# Shaping a minibinder for the chi subunit of DNA polymerase III

The target is the chi subunit of DNA polymerase III from Gammaproteobacteria, part of the machinery that copies bacterial DNA.

Target sequence: MTRIDFYILKASSAGEREMFACRLTEKAFEQGHSIYIHVADETAVARLDELLWTFRADSFLPHERLDVPDADIDTPIHIGFGEEPGPHDDVLINLADDVPLFFSRFRRVAEVIGGDEAHRNAGRERYRFYRDRGYPLEAHNL

The binder is an 88-residue miniprotein with this starting sequence: GKLTEKEKEKIINLLARKAAYNLMKIGMSPENVDKISKEERRKKLREYLELLAPWAKDPFREVVIEVLKNEKLFEKLLKKVAEIIRAQ

This is the structural model for those sequences.
């Protein structure tokens, strides 16, 4: 059954969720996991693509955007938006505001919640969604 | 268990993106990449790959090391890096 981890940030700056997702991706990749990072739209996926290349100059996180033609489905890290999550089934990192309908195909879901009121409100609704359906939940106040 | 030429080409393309974005963070841009001498661009790319090599994991590390040792592959990577920067 999918396990859900909520990561609740103190900071409310726009880039903190994305930076945390990069660090979480690095940790999961080093542990041998495949990762799908789900974002809200094309603008967000383009920004995350660049950040994954640059957040740490000496860290090589091989990743592909699924929204482009000829994306390599064998690359361990995928990033995308919309309803087509690609082939990975291990770790989902959610940077969108809603629960993606495909979440239950993954072994783990990481929900990254910003410190501002709008993100916290959306996060409480997503927490309720998982809780009401009986998924194992853990919350991490950072 | 060795990389095929197709797999190597895919890794070189990913490496080109990694290098391009990091070189842009230290001053390369679409506006200046063709104004920087080829020798300076080669120097900066080599320095970046040497920074990356100890930390990359196989099979990616194998390709980084091979590019550092093989002038033909290095020149190929240099061209791909410039193309990515120009496209920004």
């Amino acid at each position: 059954m999918t396990r859900i981890d909520f990561y609740i940030l103190k900071a409310s700056s726009a880039g903190e969720r994305e930076m945390f997702a990069c660090r979480l991706t690095e940790k999961a990749f080093e542990q041998g996991h495949s990762i799908y990072i789900h974002v809200a739209d094309e603008t967000a996926v383009a920004r995350l693509d660049e950040l994954l290349w640059t957040f740490r100059a000496d860290s090589f996180l091989p990743h592909e955007r699924l929204d482009v033609p000829d994306a390599d489905i064998d690359t361990p890290i995928h990033i995308g938006f919309g309803e087509e999550p690609g082939p990975h089934d291990d770790v989902l990192i959610n940077l969108a505001d809603d629960v993606p309908l495909f979440f239950s195909r993954f072994r783990r879901v990481a929900e990254v919640i910003g410190g501002d009121e709008a993100h916290r409100n959306a996060g409480r609704e997503r927490y309720r969604f998982y809780r009401d359906r009986g998924y194992p939940l853990e919350a991490h106040n950072l | 268990g060795k990389l095929t030429e197709k797999e190597k080409e895919k890794i070189i393309n990913l490496l080109a993106r990694k290098a391009a974005y990091n070189l842009m963070k230290i001053g390369m841009s679409p506006e200046n990449v063709d104004k920087i001498s080829k020798e300076e661009r080669r120097k900066k790319l080599r320095e970046y790959l040497e920074l990356l090599a100890p930390w990359a994991k196989d099979p990616f590390r194998e390709v980084v090391i091979e590019v550092l040792k093989n002038e033909k592959l290095f020149e190929k990577l240099l061209k791909k890096v410039a193309e990515i920067i120009r496209a920004q």

The site on the target includes a helix bearing Asp49, Glu50, Trp53 and Thr54, followed by a loop bearing Ala57, Asp58, Ser59, Phe60 and Pro62. Target Phe29, Glu30, Glu64, Asp72 and Pro76 add to this mix of hydrophobic and acidic surface. However believable they seem, all the structures and binding effects here are computed rather than measured.

## The first helix and target Trp53

K18N replaces binder Lys18, which rests against target Trp53 and Phe60 and hydrogen-bonds to the target backbone at Trp53, Arg56 and Ser59. Which word fits this mutant's predicted binding, stronger or weaker?

Neither; it is about equal, and the start remains the working design. Asn18 still touches both aromatic rings but makes none of those hydrogen bonds, and binder Arg17 loses its salt bridge to target Asp49. A smaller side chain may fit more easily, offsetting the lost bonds.

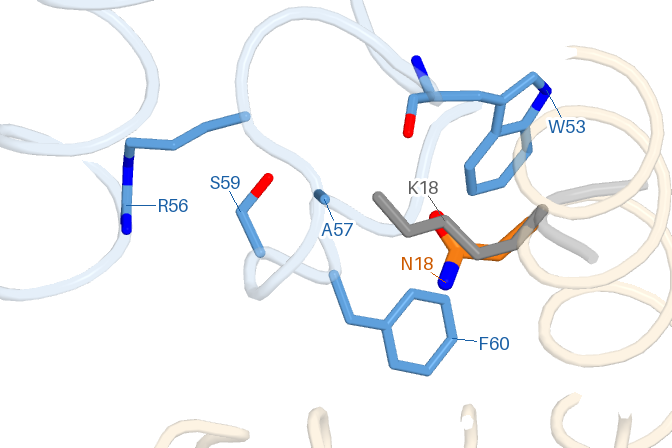
K18N beside target Trp53, Arg56, Ser59 and Phe60, with the old side chain gray, the new one orange and target residues blue. The close-ups each come from a single predicted structure, whose polar contacts are dashed; the text follows the consensus of the predictions, so the two can differ.

Binder Arg17 forms a salt bridge with target Asp49 and leans on target Trp53. Is R17W a gain or a loss for binding?

Seemingly a large loss, as predicted. The mutant has no reliable placement on the target, so its contacts are unknown. Tryptophan probably suits this acidic neighborhood poorly because it is bulky and lacks a positive charge.

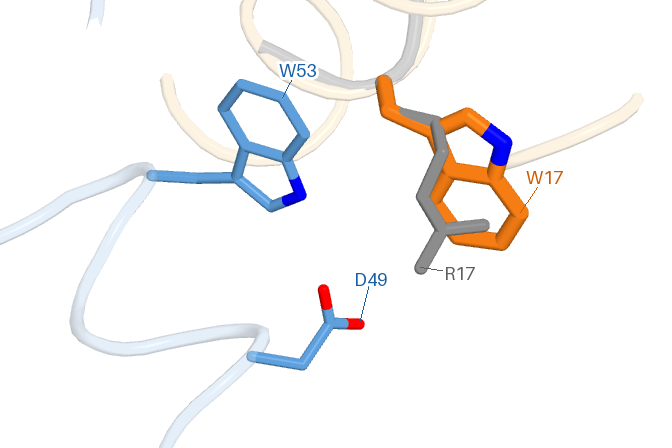
R17W laid onto the working design's pose, near target Asp49 and Trp53.

K18M puts methionine in place of binder Lys18, with its hydrogen bonds to the target backbone and contacts with target Trp53 and Phe60. Is the swap tolerated without loss of affinity?

No, predicted affinity falls sharply, and no convincing bound arrangement emerges. Methionine is nearly as long as lysine but cannot donate those hydrogen bonds, so it may crowd the backbone while offering little in return.

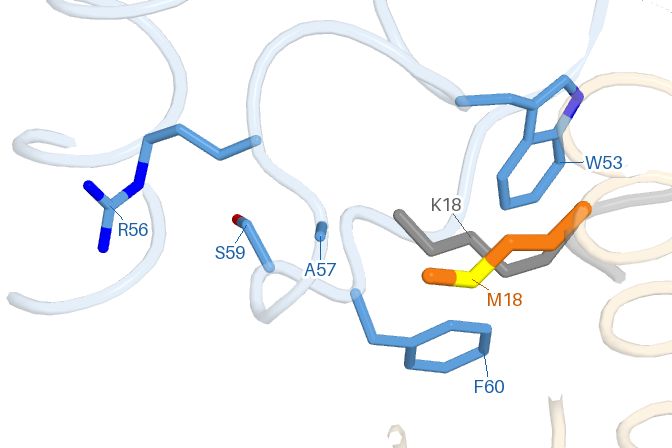
K18M with target Trp53, Arg56, Ser59 and Phe60.

K18G removes the binder side chain that reaches those same target rings and backbone atoms. Is modelled binding stronger or weaker?

Much stronger, and this mutant becomes the working design. Gly18 only grazes target Trp53. Binder Asn22 gains a contact with target Thr54, and binder Lys25 hydrogen-bonds to that residue's backbone. Meanwhile, binder Leu14 leaves target Phe60, and target Ala57 loses its contact with binder Asn22 and its hydrogen bond with binder Tyr48.

The swaps at position 18 together suggest a cramped spot. Lysine may partly pay for its bulk with hydrogen bonds, whereas glycine lets the helix settle against the target.

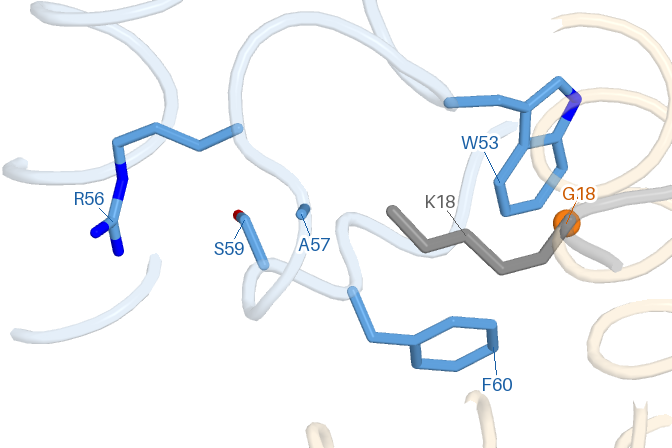
K18G with target Trp53, Arg56, Ser59 and Phe60.

Binder Tyr21 lies against target Glu50 and Trp53. Would you call Y21N a gain or a loss?

Seemingly neither; the prediction is a wash, and tyrosine stays. Asn21 keeps the Trp53 contact and gives up Glu50, which suggests that the large ring adds little here.

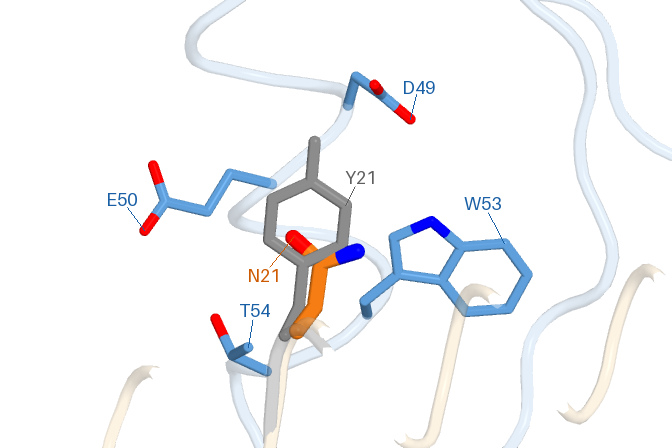
Y21N among target Asp49, Glu50, Trp53 and Thr54.

R17E reverses the charge of binder Arg17, which still pairs with target Asp49 and touches target Trp53. Does affinity survive the swap?

No, much of the predicted affinity is lost, and the complex cannot be modelled with confidence. A likely cause is repulsion between the new glutamate and the target's acidic side chains.

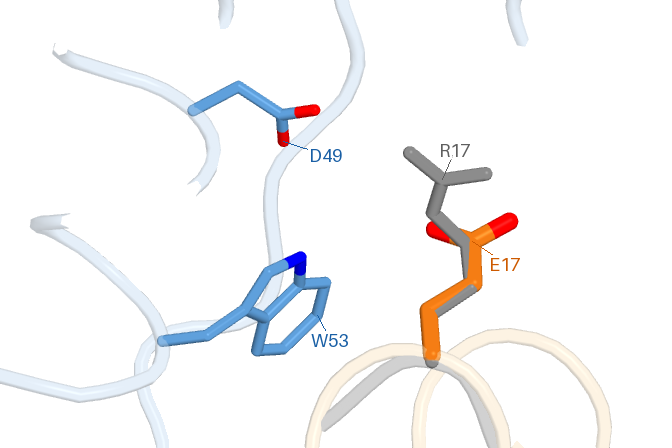
R17E overlaid on the working design's pose, with target Asp49 and Trp53.

R17F offers an aromatic ring where binder Arg17 meets target Asp49 and Trp53. Should we expect stronger or weaker binding?

Far weaker, by prediction, with no dependable bound structure. Both aromatic swaps and the acidic one fare badly, pointing to a need for arginine's positive charge and flexible reach.

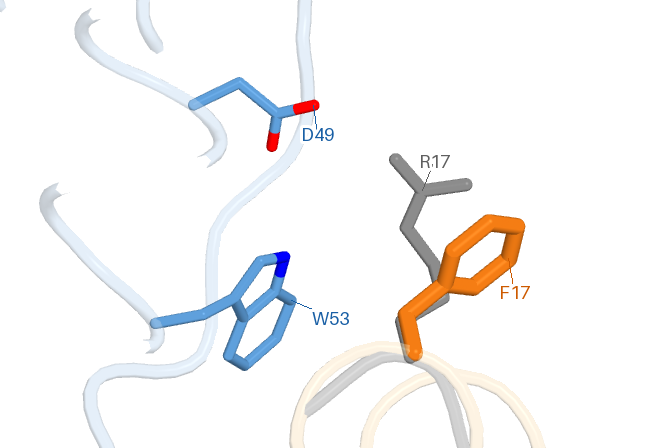
R17F placed on the working design's pose, beside target Asp49 and Trp53.

## Around target Ala57 and Phe60

In the binder's second helix, Leu52 nestles against target Asp58, Ser59 and Phe60. Is L52K a gain or a loss for binding?

A loss, the prediction suggests. Lys52 keeps touching target Phe60 and hydrogen-bonds to the target backbone at Arg56, Ala57 and Ser59. Other contacts shift: binder Tyr21 gains a hydrogen bond to target Asp49, for instance, while binder Arg17, Asn22 and Leu51 come away from target Trp53, Thr54 and Asp58, respectively. The new bonds may not repay that disturbance and the cost of partly burying a charge.

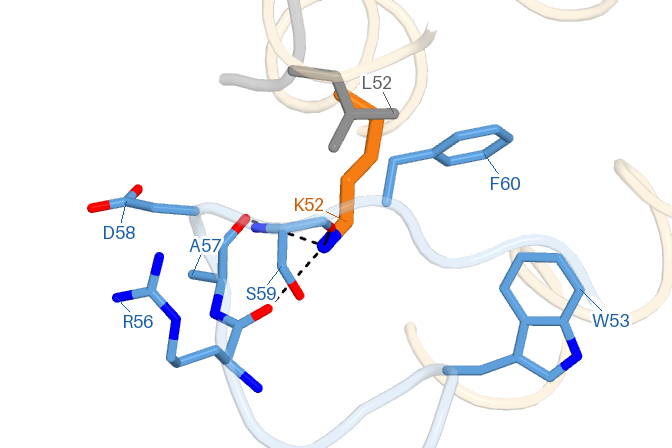
L52K with target Trp53 and the stretch from Arg56 to Phe60.

L52F keeps binder position 52 hydrophobic but enlarges the side chain facing target Asp58, Ser59 and Phe60. Is it tolerated without loss of affinity?

No, computed affinity drops, so leucine stays. Phe52 touches the same target residues, and binder Lys57 gains a contact with target Glu30. These contacts do not explain the loss, though a rigid ring may fit less comfortably than leucine.

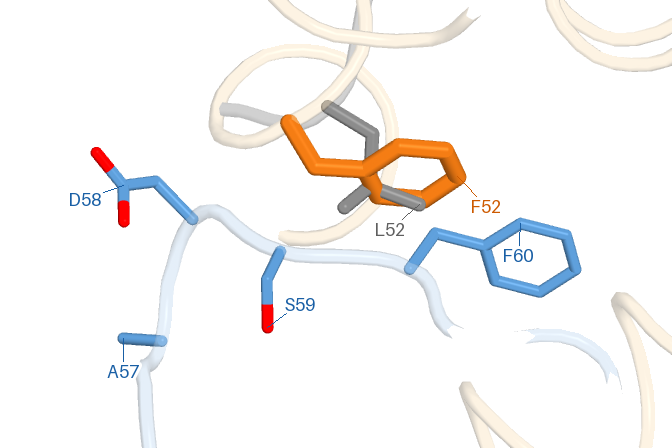
L52F against target Ala57, Asp58, Ser59 and Phe60.

Binder Leu15, in the first helix, also touches target Phe60. Does L15Y make predicted binding stronger or weaker?

Neither; it is roughly level, and the swap is not kept. Tyr15 holds the same contact, so there appears to be room for a ring. Binder Leu51 gains a contact with target Ala57, while binder Trp55 and Lys57 lose theirs with target Asp58 and Phe29, respectively.

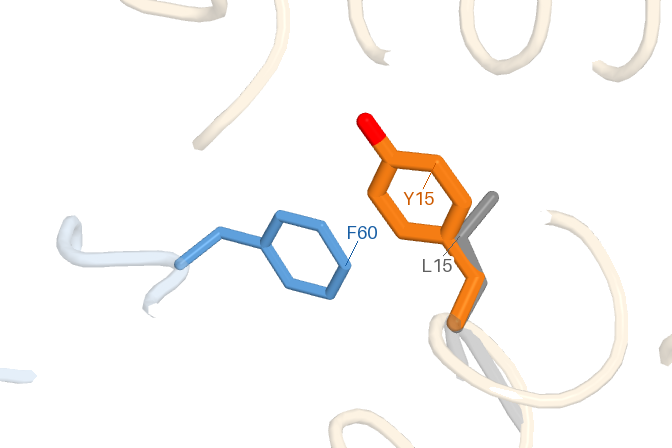
L15Y next to target Phe60.

Binder Tyr48, in the second helix, only brushes target Ala57 and Phe60 in the working design. Would you judge Y48S a gain or a loss?

Apparently a heavy loss in predicted binding, leaving no trustworthy picture of the complex. Such light contacts do not account for it. The tyrosine may support the binder's own fold in a way that little serine cannot.

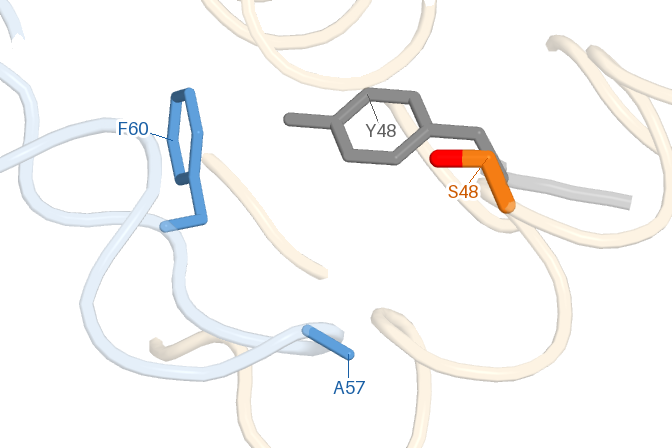
Y48S near target Ala57 and Phe60.

Binder Asn22, in the first helix, hydrogen-bonds to the backbone of target Trp53 and touches target Thr54. Can N22D be made without losing affinity?

No, modelled affinity falls steeply, and the binder's placement becomes uncertain. Aspartate has nearly the same shape but lacks the amide's hydrogen-bond donor. It would probably point a negative charge at a backbone oxygen on an already acidic surface.

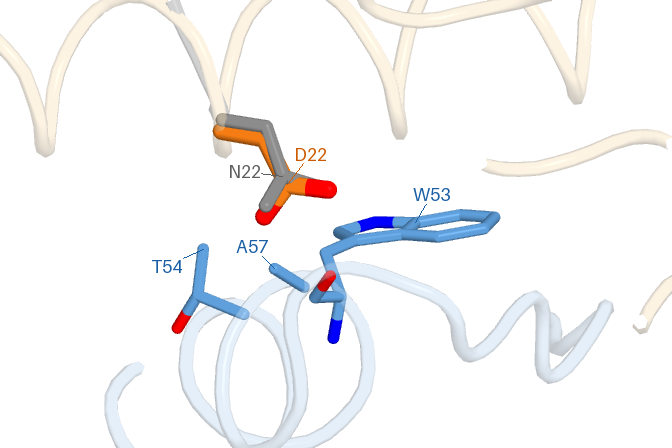
N22D laid onto the working design's pose, with target Trp53, Thr54 and Ala57.

## The binder's loop and second helix, near target Asp58 and Phe29

Binder Trp55 sits in a loop and rests on target Asp58. Which describes the W55N mutant's predicted binding, stronger or weaker?

Stronger, and W55N joins K18G in the working design. Asn55 touches the same aspartate, so the contacts alone do not explain the gain. A small polar amide may be a better neighbor for that charge than a large, mostly hydrophobic ring, and asparagine often suits loops.

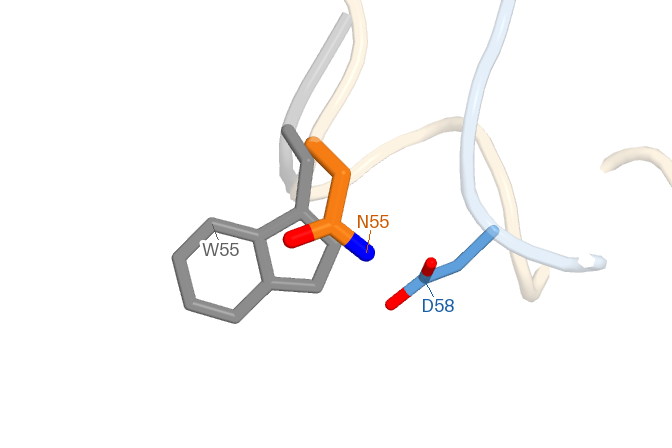
W55N beside target Asp58.

Binder Leu51, in the second helix, contacts target Ala57 and Asp58. Is L51P a gain or a loss?

Seemingly a wash for computed binding, and leucine is retained. Pro51 keeps only the Asp58 contact. Proline often disrupts helices, but this position near the helix's end may be forgiving.

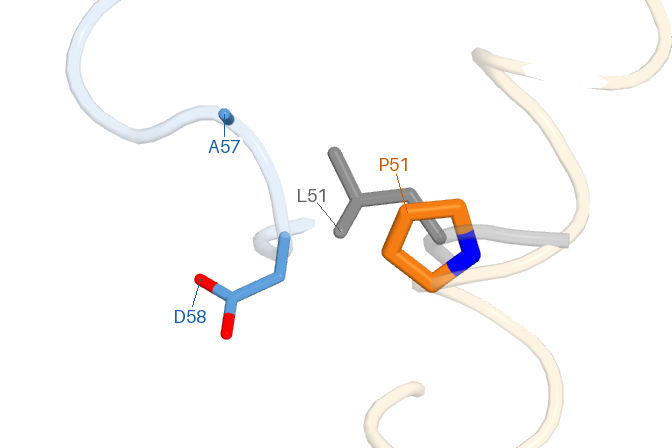
L51P with target Ala57 and Asp58.

Binder Lys57, in the loop, lies against target Phe29. Is K57V tolerated without loss of affinity?

Yes, with predicted affinity essentially unchanged, though the swap is not carried forward. Val57 touches target Phe29 and Glu30, binder Leu52 reaches target Ser59, and binder Asn55 hydrogen-bonds to target Asp58. The added contacts bring no clear benefit, and lysine's charge seems dispensable here.

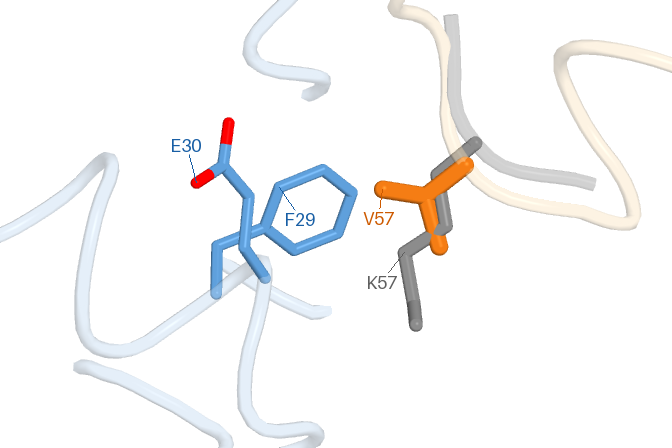
K57V beside target Phe29 and Glu30.

L52Q puts a neutral polar side chain in place of binder Leu52, which now contacts target Asp58 and Phe60. Is binding expected to be stronger or weaker?

Weaker, as modelled, so the working design stands. Gln52 keeps the Asp58 contact and hydrogen-bonds to the backbone of target Ala57, but loses target Phe60. Taken with the lysine and phenylalanine mutants, this suggests that both leucine's shape and its hydrophobicity matter.

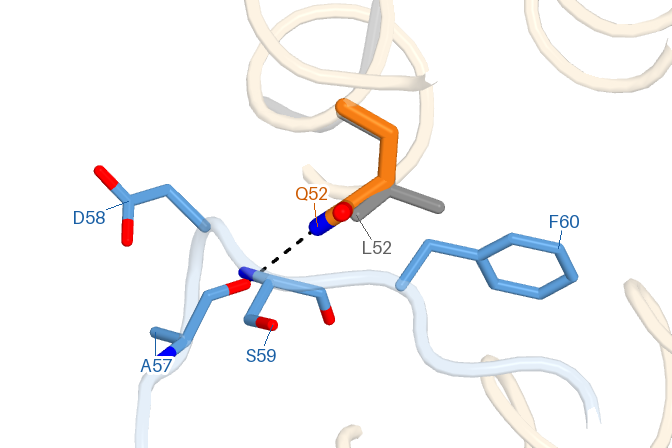
L52Q against target Ala57, Asp58, Ser59 and Phe60.

## The interface as a whole

The best design of the series carries K18G and W55N, and it is predicted to bind far better than the start, with a confidently modelled interface.

Final sequence: GKLTEKEKEKIINLLARGAAYNLMKIGMSPENVDKISKEERRKKLREYLELLAPNAKDPFREVVIEVLKNEKLFEKLLKKVAEIIRAQ

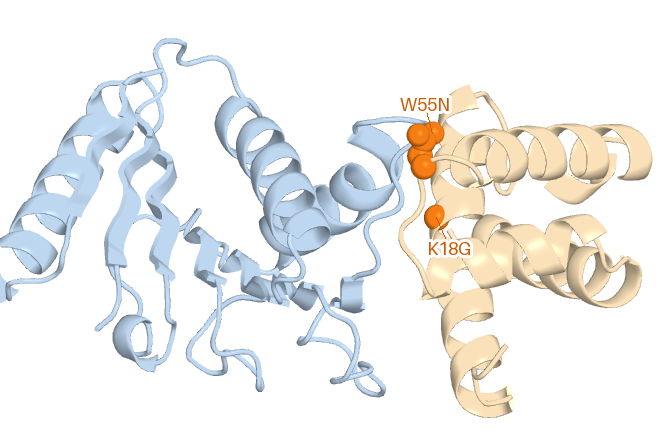
The final complex, with the target pale blue, the binder pale orange and the changes K18G and W55N marked by orange spheres.

What does this target want from a binder?

The predictions favor a helix laid closely against target Trp53, surrounding it with binder Leu14, Arg17, Tyr21 and Asn22 while glycine at position 18 leaves room. Binder Asn22 and Lys25 supply hydrogen bonds to the target backbone. Positive side chains meet the nearby acids: binder Lys10 pairs with target Asp72, and binder Arg17 pairs with target Glu64 in the final model, rather than Asp49 as earlier.

Target Phe60 is met by hydrophobic side chains, namely binder Leu15, Leu52 and the binder's own Phe60, which also touches target Phe29, Pro62 and Pro76. The predictions favor keeping binder Leu52 and Tyr48, with a small polar asparagine at binder position 55. Binder positions 15, 21, 51 and 57 each tolerate the one swap tried.

On the binder, the predictions argue against aromatic or acidic residues at 17, methionine at 18, aspartate at 22, serine at 48, and polar or bulkier replacements at 52, even those that add hydrogen bonds.